# Antibody Fv variants against a tetratricopeptide repeat protein

The target was the Tetratrico peptide repeat group 5 domain-containing protein from Bacilli.

Target sequence: MSSEELEDALLGLGSTYRTLGEYEKSKQIFLKGMETYPDNKAIQTFYAMTLYNLKEHSKAMEILLNCLTETTKDPAILSYRKAIDFYSNQLDRLWK

Starting Fv, numbered sequentially along each chain: VH: EVQLVQSGAEVKKPGASVKVSCKASGYTSNLYFDYWVRQAPGQGLEWIGEIFPFAGYKNFNEKFKSRATLTVDTSTSTAYLELSSLRSEDTAVYYCARWDTTDYWGQGTLVTVSS VL: DIQMTQSPSSLSASVGDRVTITCKASQNVKNYFAWFQQKPGKAPKGLIYSADHLHSGVPSRFSGSGSGTDFTLTISSLQPEDFATYYCQQDYGDRWTFGQGTKVEIK

Predicted starting complex, target first:
């Protein structure tokens, strides 16, 4: 199986487990996918969806916000990249 | 459009302190970081530190951490850099800046440290 | 700290020449990378952000490329107003660091 075929298979299997409600199985597949393909933003995005289903909402948001700032070409979002990254891992913190 | 206007040039003796101001005019939001950079005569750019005033966050180049103080007066939209225990090598133009993507810089403040 | 090394330190070129300046980061900075232009007596001016995005009002003859550790600024057809010093900069880590600068002289 080629590297690209394995990437697609991990995405498909992890997503299938998530849609069947097998959230912990889905999580383990995506963790393997990210270990094997750490630069694949699609794997990270689907992992965040599974984290949402597992009620790990803060971590899901962190992953998605970092994916957004790393991949966007939208100049309005990029104008706030520093602030988005700053808040991404501390969304629940109250600020004075 | 944001404009950053800095205080005027300063002449100081070694051991003194200097406080440079940077007033923002125009639209501003609580999502901007304020940056401080300096440039010694004939030299390159050197980052001093940054402040995110809404969050009370500050970060400094280790070289300046013991001598530099960054503050912001949000009621006047004015940032301040204070540098203490001045030495002759602190002679430089000091710049404030906001955002690397929107490119707002102050005009610079020359600080001369001489005996 | 992440060190930024520019090459060359200076160059001379004629109007119309293609000019290339390189910058190497000591660590992977992804695309958290910028190029600045500075003319004598003036504040720096941003040219390129996020490695390859032009700042507003910057002429299309300027372009940036690269990611990770190796970055390039290209001026496709040098103009007299491009006489300046150019700095690369990273903001991936907690700290900005700048390259040492490249002075471009026009003949």
């Amino acid at each position: 199986m080629s590297s690209e075929e394995l990437e697609d298979a991990l995405l498909g299997l992890g997503s299938t487990y998530r849609t069947l409600g097998e959230y912990e199985k889905s999580k383990q597949i995506f963790l393997k996918g990210m270990e094997t393909y750490p630069d694949n933003k699609a794997i990270q995005t689907f992992y965040a969806m599974t984290l949402y289903n597992l009620k790990e909402h803060s971590k899901a948001m962190e992953i998605l916000l970092n994916c957004l700032t790393e991949t966007t070409k939208d100049p309005a979002i990029l104008s706030y990249r520093k602030a988005i990254d700053f808040y991404s891992n501390q969304l629940d913190r109250l600020w004075k | 459009e944001v404009q950053l206007v800095q205080s005027g040039a300063e002449v100081k003796k070694p051991g003194a302190s200097v406080k440079v101001s940077c007033k923002a005019s125009g639209y501003t939001s609580n999502l901007y970081f304020d940056y401080w950079v300096r440039q010694a005569p004939g030299q390159g750019l050197e980052w001093i530190g940054e402040i995110f005033p809404f969050a009370g966050y500050k970060n400094f180049n280790e070289k300046f951490k013991s001598r530099a103080t960054l503050t912001v007066d949000t009621s006047t939209s004015t940032a301040y850099l204070e540098l203490s225990s001045l030495r002759s090598e602190d002679t430089a133009v000091y710049y404030c800046a906001r955002w690397d993507t929107t490119d707002y810089w102050g005009q610079g403040t020359l600080v001369t440290v001489s005996s | 700290d992440i060190q930024m090394t520019q090459s060359p330190s200076s160059l001379s070129a004629s109007v119309g020449d293609r000019v290339t300046i390189t910058c190497k980061a000591s660590q992977n900075v992804k695309n958290y990378f910028a190029w600045f232009q500075q003319k004598p007596g003036k504040a720096p001016k941003g040219l390129i952000y996020s490695a390859d995005h032009l700042h507003s009002g910057v002429p299309s003859r300027f372009s940036g490329s690269g990611s990770g550790t190796d970055f390039t600024l290209t001026i496709s057809s040098l103009q007299p107003e491009d006489f300046a010093t150019y700095y690369c900069q990273q903001d991936y880590g907690d700290r900005w660091t700048f390259g040492q600068g490249t002075k471009v002289e026009i003949k």

All structures and all shifts in binding described here came from computation, not from experiment.

## The heavy chain loops along Ser79 to Trp95

The first mutant combined VH Phe54→Gln and VH Trp99→Asp. Phe54 had only grazed target Trp95, while Trp99 had rested against target Ser79 and Tyr80. The pair gave a predicted gain and became the template, the design on which further changes were made. Gln54 hydrogen-bonded to target Tyr87, and Asp99 made no lasting contact. Trading a poorly used ring for a polar partner may have helped, though neither change was tested alone.

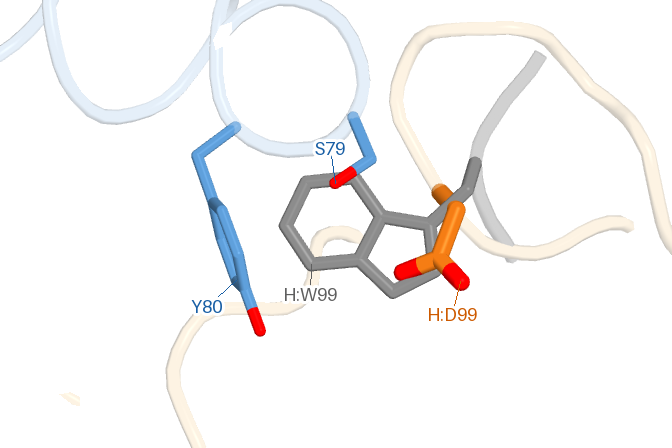
VH Trp99→Asp beside target Ser79 and Tyr80, with the old side chain gray, the new one orange and target residues blue. Only one of the repeated predictions is pictured each time, with dashes for its possible hydrogen bonds; a bond that most other predictions lack is treated as absent in the text.

Next came VH Ala55→Val with VL His53→Leu. Ala55 had sat against target Phe86 and Trp95, and His53 had brushed target Thr72, Lys73 and Leu78. This mutant was expected to be a stronger binder, so both changes entered the template. Val55 reached target Tyr87 as well, and Leu53 leaned on target Lys73. VH Asp100 also gained contact with target Ser79, and VH Thr101 with target Pro75 and Leu78. Valine's extra methyl groups plausibly filled the space among the aromatic rings better.

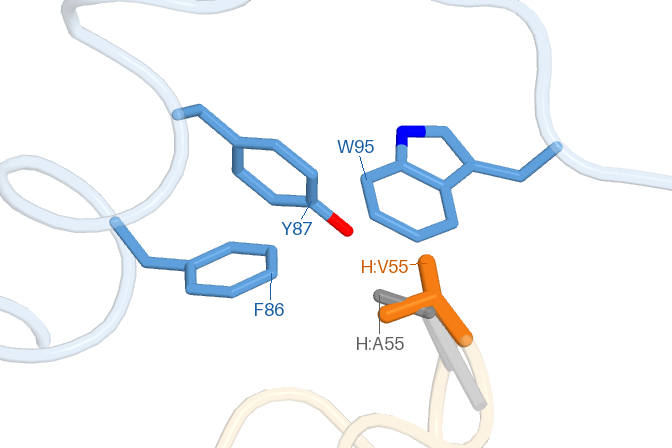
VH Ala55→Val among target Phe86, Tyr87 and Trp95.

VH Phe52→Pro was paired with VL Asp91→Glu. Phe52 had covered target Ala83, Phe86 and Tyr87, and Asp91 had formed a salt bridge with target Arg81. The result was a large predicted loss, and the template stayed. Pro52 kept only Phe86, Glu91 lost the bridge, and VH Val55 slipped off Tyr87. Proline offers less surface and constrains the backbone, while glutamate may have been too long for the charge pair.

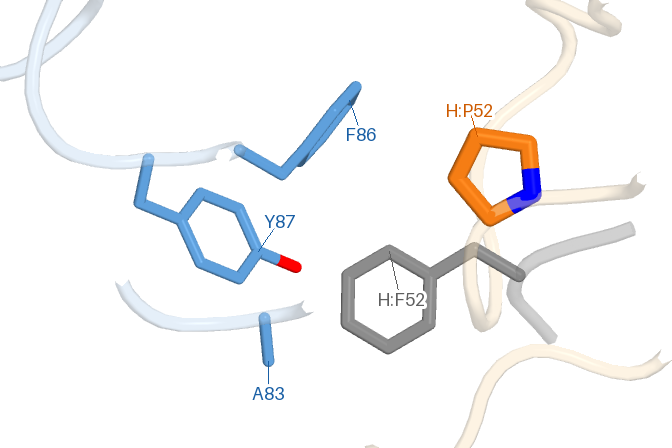
VH Phe52→Pro with target Ala83, Phe86 and Tyr87.

Another mutant carried VH Tyr57→Val and VH Thr101→Phe. Tyr57 had lain against target Phe86, and Thr101 against target Pro75 and Leu78. Together they were predicted to be harmful and were dropped. Val57 touched Phe86 and Trp95 of the target, and Phe101 added target Ser79, which VH Asp100 released. The contacts did not explain the loss, though valine may have been a poor substitute for a broad ring.

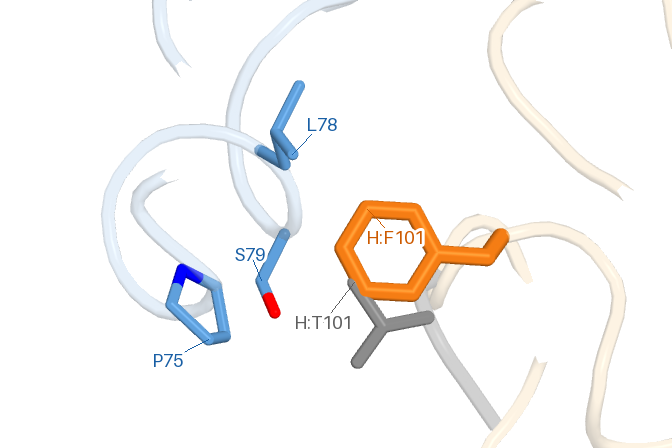
VH Thr101→Phe near target Pro75, Leu78 and Ser79.

VH Val55→Phe and VL Asp91→Asn altered the residue nestled among target Phe86, Tyr87 and Trp95 and the one bridging to target Arg81. This mutant was expected to be a weaker binder and was set aside. Phe55 no longer met Phe86, and neutral Asn91 hardly reached Arg81. Crowding by the ring, loss of the charge pair, or both could have been responsible.

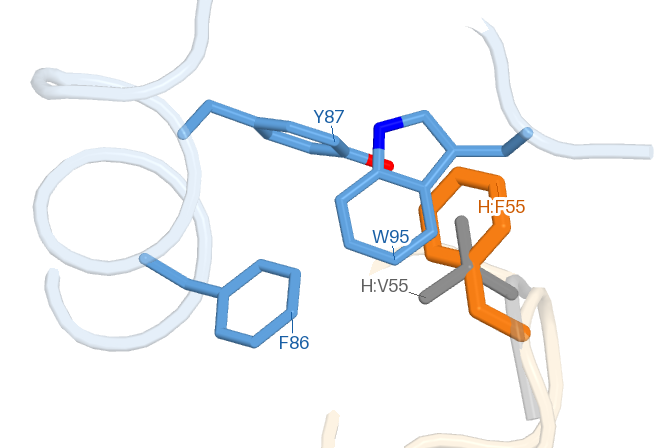
VH Val55→Phe against target Phe86, Tyr87 and Trp95.

VH Gln54→Leu came with VL Gly93→Lys. Gln54 had hydrogen-bonded to target Tyr87, whereas Gly93 had no regular partner. Predicted binding was essentially unchanged, and the template was retained. Leu54 only skimmed Tyr87, and Lys93 found nothing to hold. The Gln54 bond therefore looked dispensable, although a new hydrogen bond from VH Asp100 to target Ser79 may have compensated.

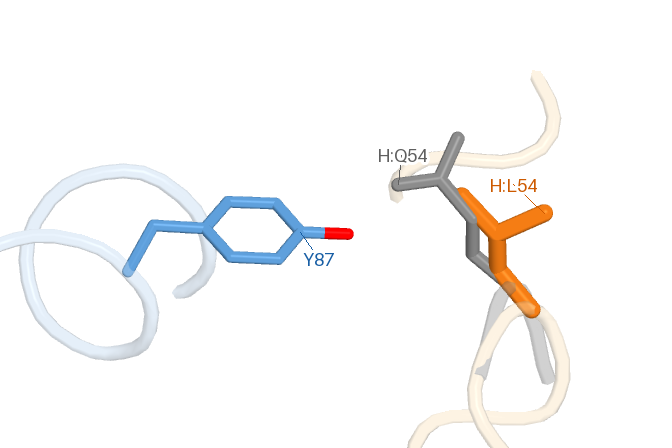
VH Gln54→Leu next to target Tyr87.

## Around Leu78, Arg81 and Lys82

VH Phe52→Tyr was tried with VL Ser50→Ala. Phe52 had spanned target Ala83, Phe86 and Tyr87, and Ser50 had hydrogen-bonded to target Arg81. The combination was predicted to be harmless but offered no advantage, so it was not adopted. Tyr52 still met both rings and hydrogen-bonded to Tyr87, while VH Phe33 took over Ala83. Ala50 gave up the bond to Arg81. Unlike proline, tyrosine preserved an aromatic face, which probably explained its tolerance.

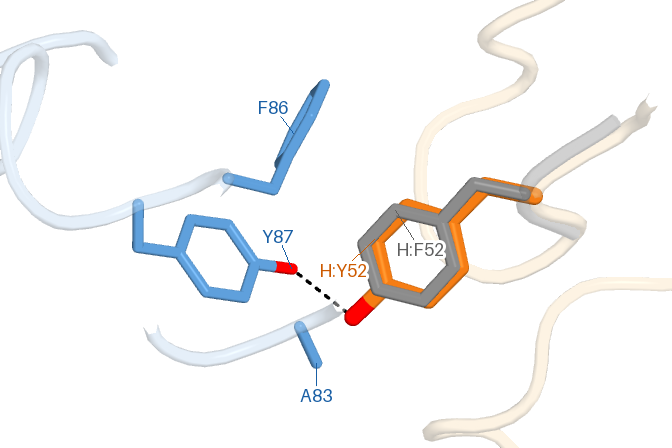
VH Phe52→Tyr with target Ala83, Phe86 and Tyr87.

VH Glu50→Arg and VL Lys30→Val each replaced a salt-bridging residue: Glu50 had paired with target Lys82, and Lys30 with target Glu70. A predicted loss followed, and neither was kept. Arg50 put a positive charge close to Lys82, and Val30 touched Glu70 without complementing its charge. New backbone hydrogen bonds from VL Asp91 and VL Gly93 to Lys82 apparently could not offset the poorer electrostatics.

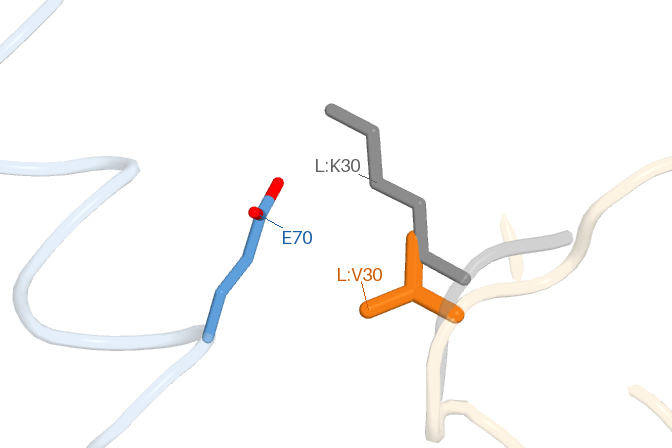
VL Lys30→Val beside target Glu70.

In CDR-H3, VH Asp99→Tyr was combined with VH Thr101→Ile. Asp99 had been in marginal contact with target Ser79, and Thr101 had rested on target Pro75 and Leu78. There was no clear predicted gain or loss, so the template stood. Tyr99 did not settle on the target, and Ile101 reproduced threonine's contacts. The added hydrophobic bulk seemed to find nothing new to cover.

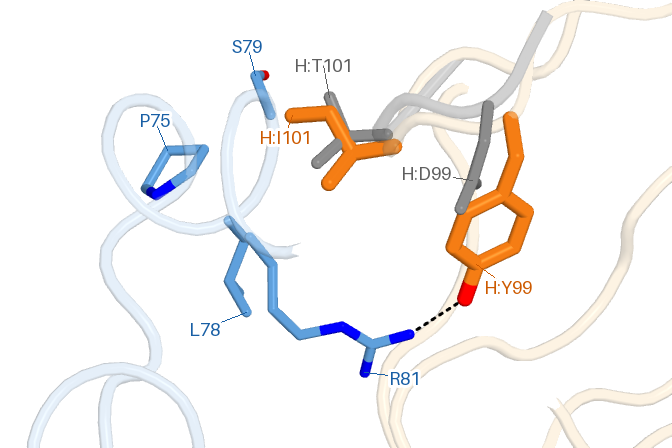
VH Thr101→Ile and VH Asp99→Tyr near target Pro75, Leu78, Ser79 and Arg81.

VH Thr101→Val, made alone, swapped a hydroxyl for a methyl at the same Pro75 and Leu78 contact. It was predicted to be neutral and was not carried forward. Val101 held target Leu78 but let go of Pro75, while VH Tyr32 met target Tyr80. Along with the isoleucine result, this suggested that the hydroxyl mattered little.

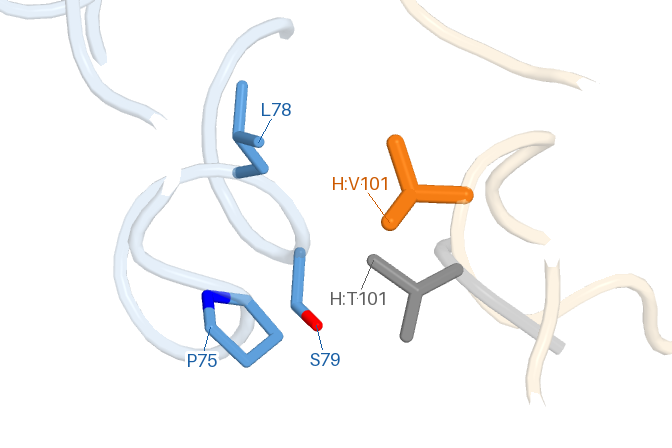
VH Thr101→Val near target Pro75, Leu78 and Ser79.

VL Ser50→Val was also a single change, at the serine that had hydrogen-bonded to target Arg81. It was predicted to be helpful and joined the template. Val50 lay against target Leu78, and VH Tyr32 gained contact with target Tyr80. Covering the leucine was probably worth more than the hydrogen bond. Alanine had shed the same bond without reaching Leu78, which fitted its mutant's lack of a predicted gain.

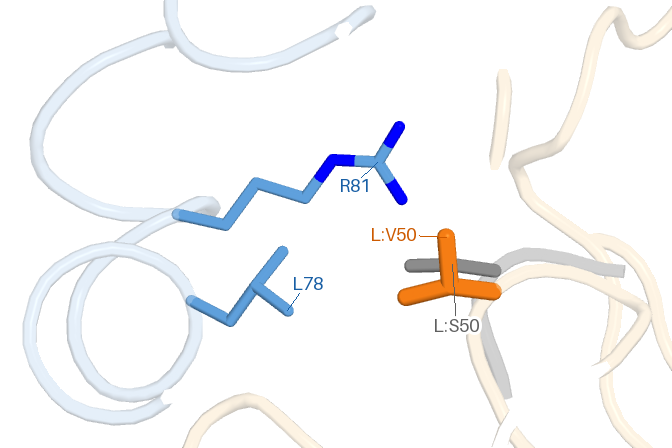
VL Ser50→Val with target Leu78 and Arg81.

## The aromatic patch and the Glu70 side

VH Val55→Ile accompanied VH Tyr57→Asp. Both old residues had touched target Phe86, and Val55 had also met target Tyr87 and Trp95. The mutant was expected to be a weaker binder and was discarded. Ile55 lost Tyr87 despite being larger, and Asp57 remained against Phe86. A carboxylate is a poor partner for a nonpolar ring face, so either change could have contributed.

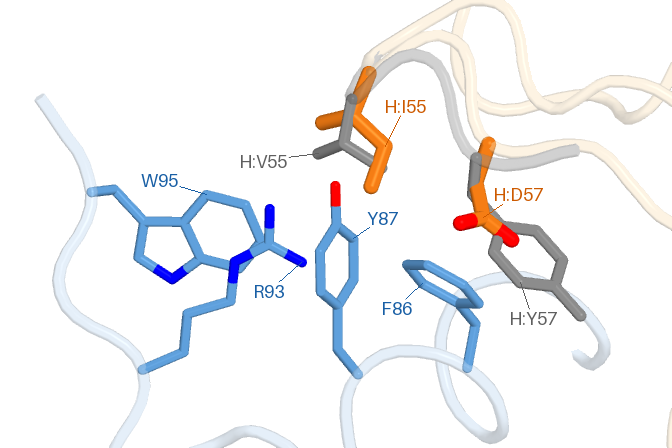
VH Val55→Ile and VH Tyr57→Asp near target Phe86, Tyr87, Arg93 and Trp95.

VH Asp100→Glu lengthened a side chain that had rested on target Ser79. Predicted binding hardly moved, and aspartate stayed. Glu100 made only glancing contact with Ser79, suggesting that this interaction contributed little.

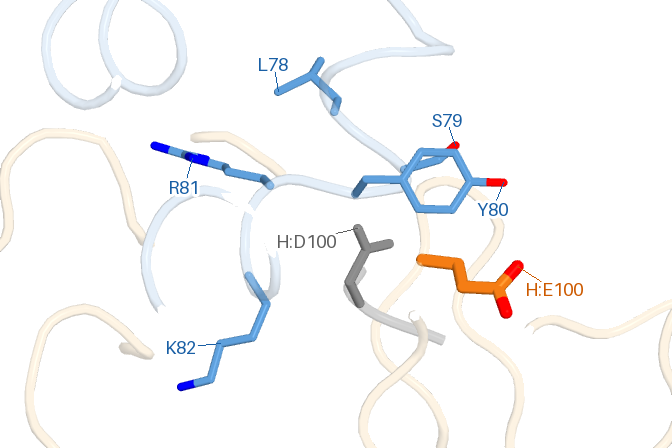
VH Asp100→Glu beside target Leu78, Ser79, Tyr80, Arg81 and Lys82.

VL Asn31→Tyr replaced a residue that had hydrogen-bonded to both the backbone of target Glu70 and target Arg81. This change was predicted to be harmful and was rejected. Tyr31 leaned on Glu70 but made neither bond, and VL Tyr32 lost its close fit against target Arg81 and Asp85. VH Asp99 picked up a salt bridge to Arg81, apparently not enough to compensate. The small amide probably fitted this polar site in a way the ring could not.

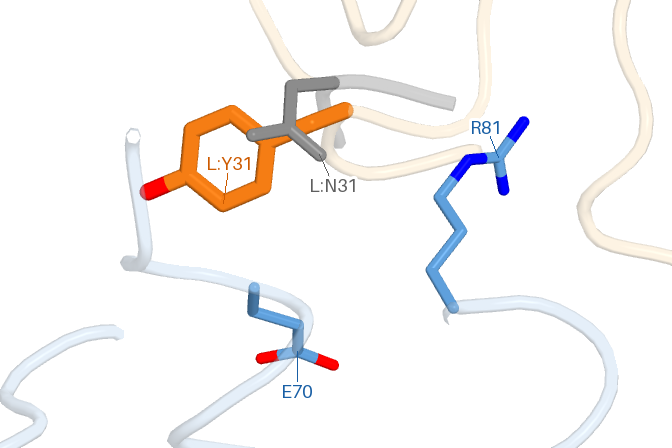
VL Asn31→Tyr with target Glu70 and Arg81.

## Lys82, Asp85 and their neighbors

VH Glu50→Gln and VH Asp100→Val neutralized the salt-bridge partner of target Lys82 and the residue touching target Ser79. The pair was predicted to be harmless, with no gain to justify keeping it. Neither new side chain engaged the target, but VH Asp99 and the backbone of VL Asp91 now contacted Lys82. The bridge thus seemed replaceable, so its removal alone probably did not explain the Arg50 mutant's predicted loss.

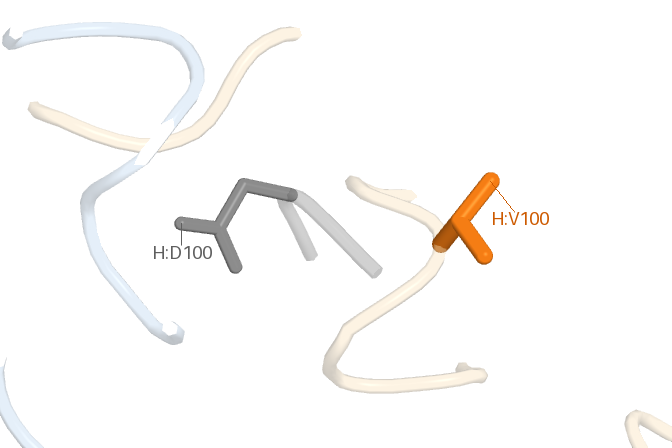
VH Asp100→Val, with the old binder laid onto the new pose and no target residue close enough to draw.

VH Glu50→Leu was combined with VH Val55→Ser, again altering the partner of target Lys82 and the residue amid target Phe86, Tyr87 and Trp95. This brought a predicted loss, leaving the template in place. Leu50 did not engage the target, and Ser55 lost Tyr87. Since the Gln50 mutant had tolerated a missing bridge, the small polar serine was a reasonable suspect, though leucine may also have suited its charged surroundings poorly.

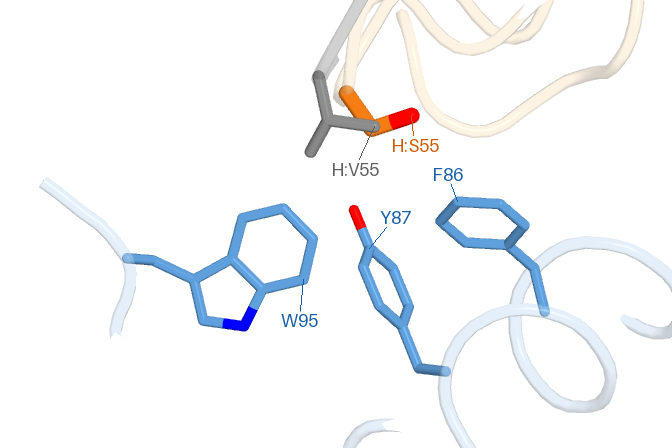
VH Val55→Ser among target Phe86, Tyr87 and Trp95.

VL Trp96→Met changed a CDR-L3 residue that had no consistent contact with the target. It was expected to bind about as well as the template, which was kept. Met96 also stayed clear of the target, consistent with a position contributing little directly.

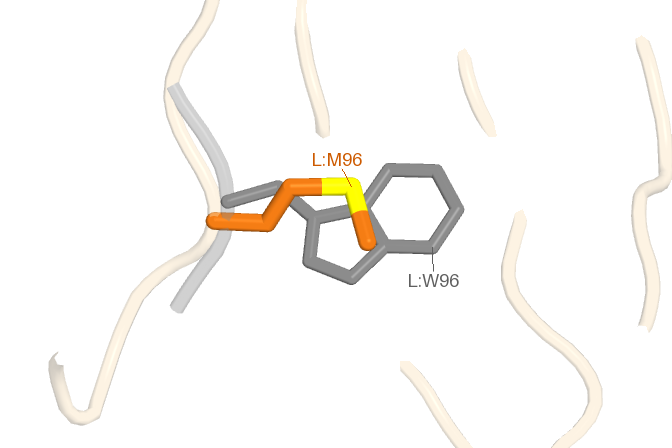
VL Trp96→Met, with no target residue near enough to be shown.

VL Lys30→Ser was made with VL Tyr32→Arg. Lys30 had bridged to target Glu70 while lying near the like charge of target Lys41. Tyr32 had rested on target Arg81 and Asp85, hydrogen-bonding to the latter. The mutant was expected to be a weaker binder and was not kept. Ser30 hydrogen-bonded to Glu70, and Arg32 bridged to Asp85 and hydrogen-bonded to target Thr69. However, the ring's contact with Arg81 vanished, as did the bond from VL Asn31 to Arg81. The new polar links probably did not repay the disruption around Arg81 and the lost Glu70 bridge.

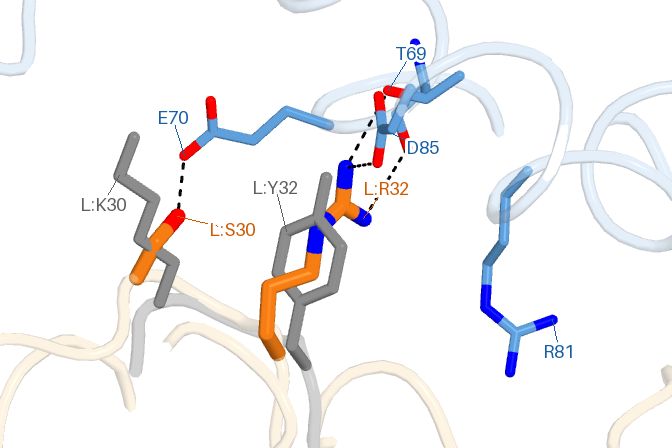
VL Tyr32→Arg and VL Lys30→Ser with target Thr69, Glu70, Arg81 and Asp85.

## The interface as a whole

The best design carried VH Phe54→Gln, VH Ala55→Val, VH Trp99→Asp, VL Ser50→Val and VL His53→Leu. It was expected to be a much stronger binder than the starting Fv, and its interface was modelled with confidence.

Final sequence: VH: EVQLVQSGAEVKKPGASVKVSCKASGYTSNLYFDYWVRQAPGQGLEWIGEIFPQVGYKNFNEKFKSRATLTVDTSTSTAYLELSSLRSEDTAVYYCARDDTTDYWGQGTLVTVSS VL: DIQMTQSPSSLSASVGDRVTITCKASQNVKNYFAWFQQKPGKAPKGLIYVADLLHSGVPSRFSGSGSGTDFTLTISSLQPEDFATYYCQQDYGDRWTFGQGTKVEIK

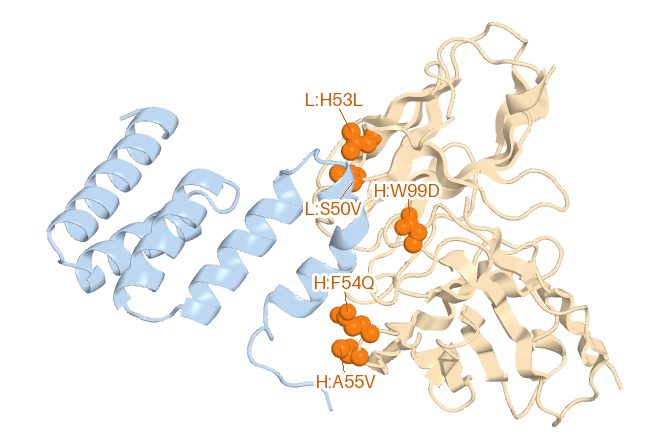
The final complex, target pale blue and binder pale orange, with side chains that differ from the start shown as orange spheres.

The predictions favored close nonpolar cover for target Phe86, Tyr87 and Trp95: an aromatic ring at VH 52, valine at VH 55 and tyrosine at VH 57. Mutants with proline at 52, larger or polar residues at 55, or non-aromatic residues at 57 all showed predicted losses, although each carried a second change. Target Leu78 also favored a hydrophobic partner, and valine at VL 50, beside VL Tyr49, was the only predicted gain traced to a single change. VH Leu31, Tyr32 and Phe33 completed the cover over target Tyr80 and Lys82.

Around target Glu70, Arg81 and Asp85, the predictions favored keeping VL Lys30, Asn31 and Tyr32, with Asn31 the best supported. Mutants replacing VL Asp91 also fared poorly. Opposite target Lys82, glutamate or glutamine at VH 50 looked acceptable, while arginine and leucine appeared only in mutants predicted to be weaker. VH 54, 99 and 100, along with VL 93 and 96, tolerated the alternatives tried, as did VH 101 for valine or isoleucine. Overall, the predictions favored snug, modestly sized hydrophobic additions and argued against bulk or charge changes that disturbed the polar network around Arg81.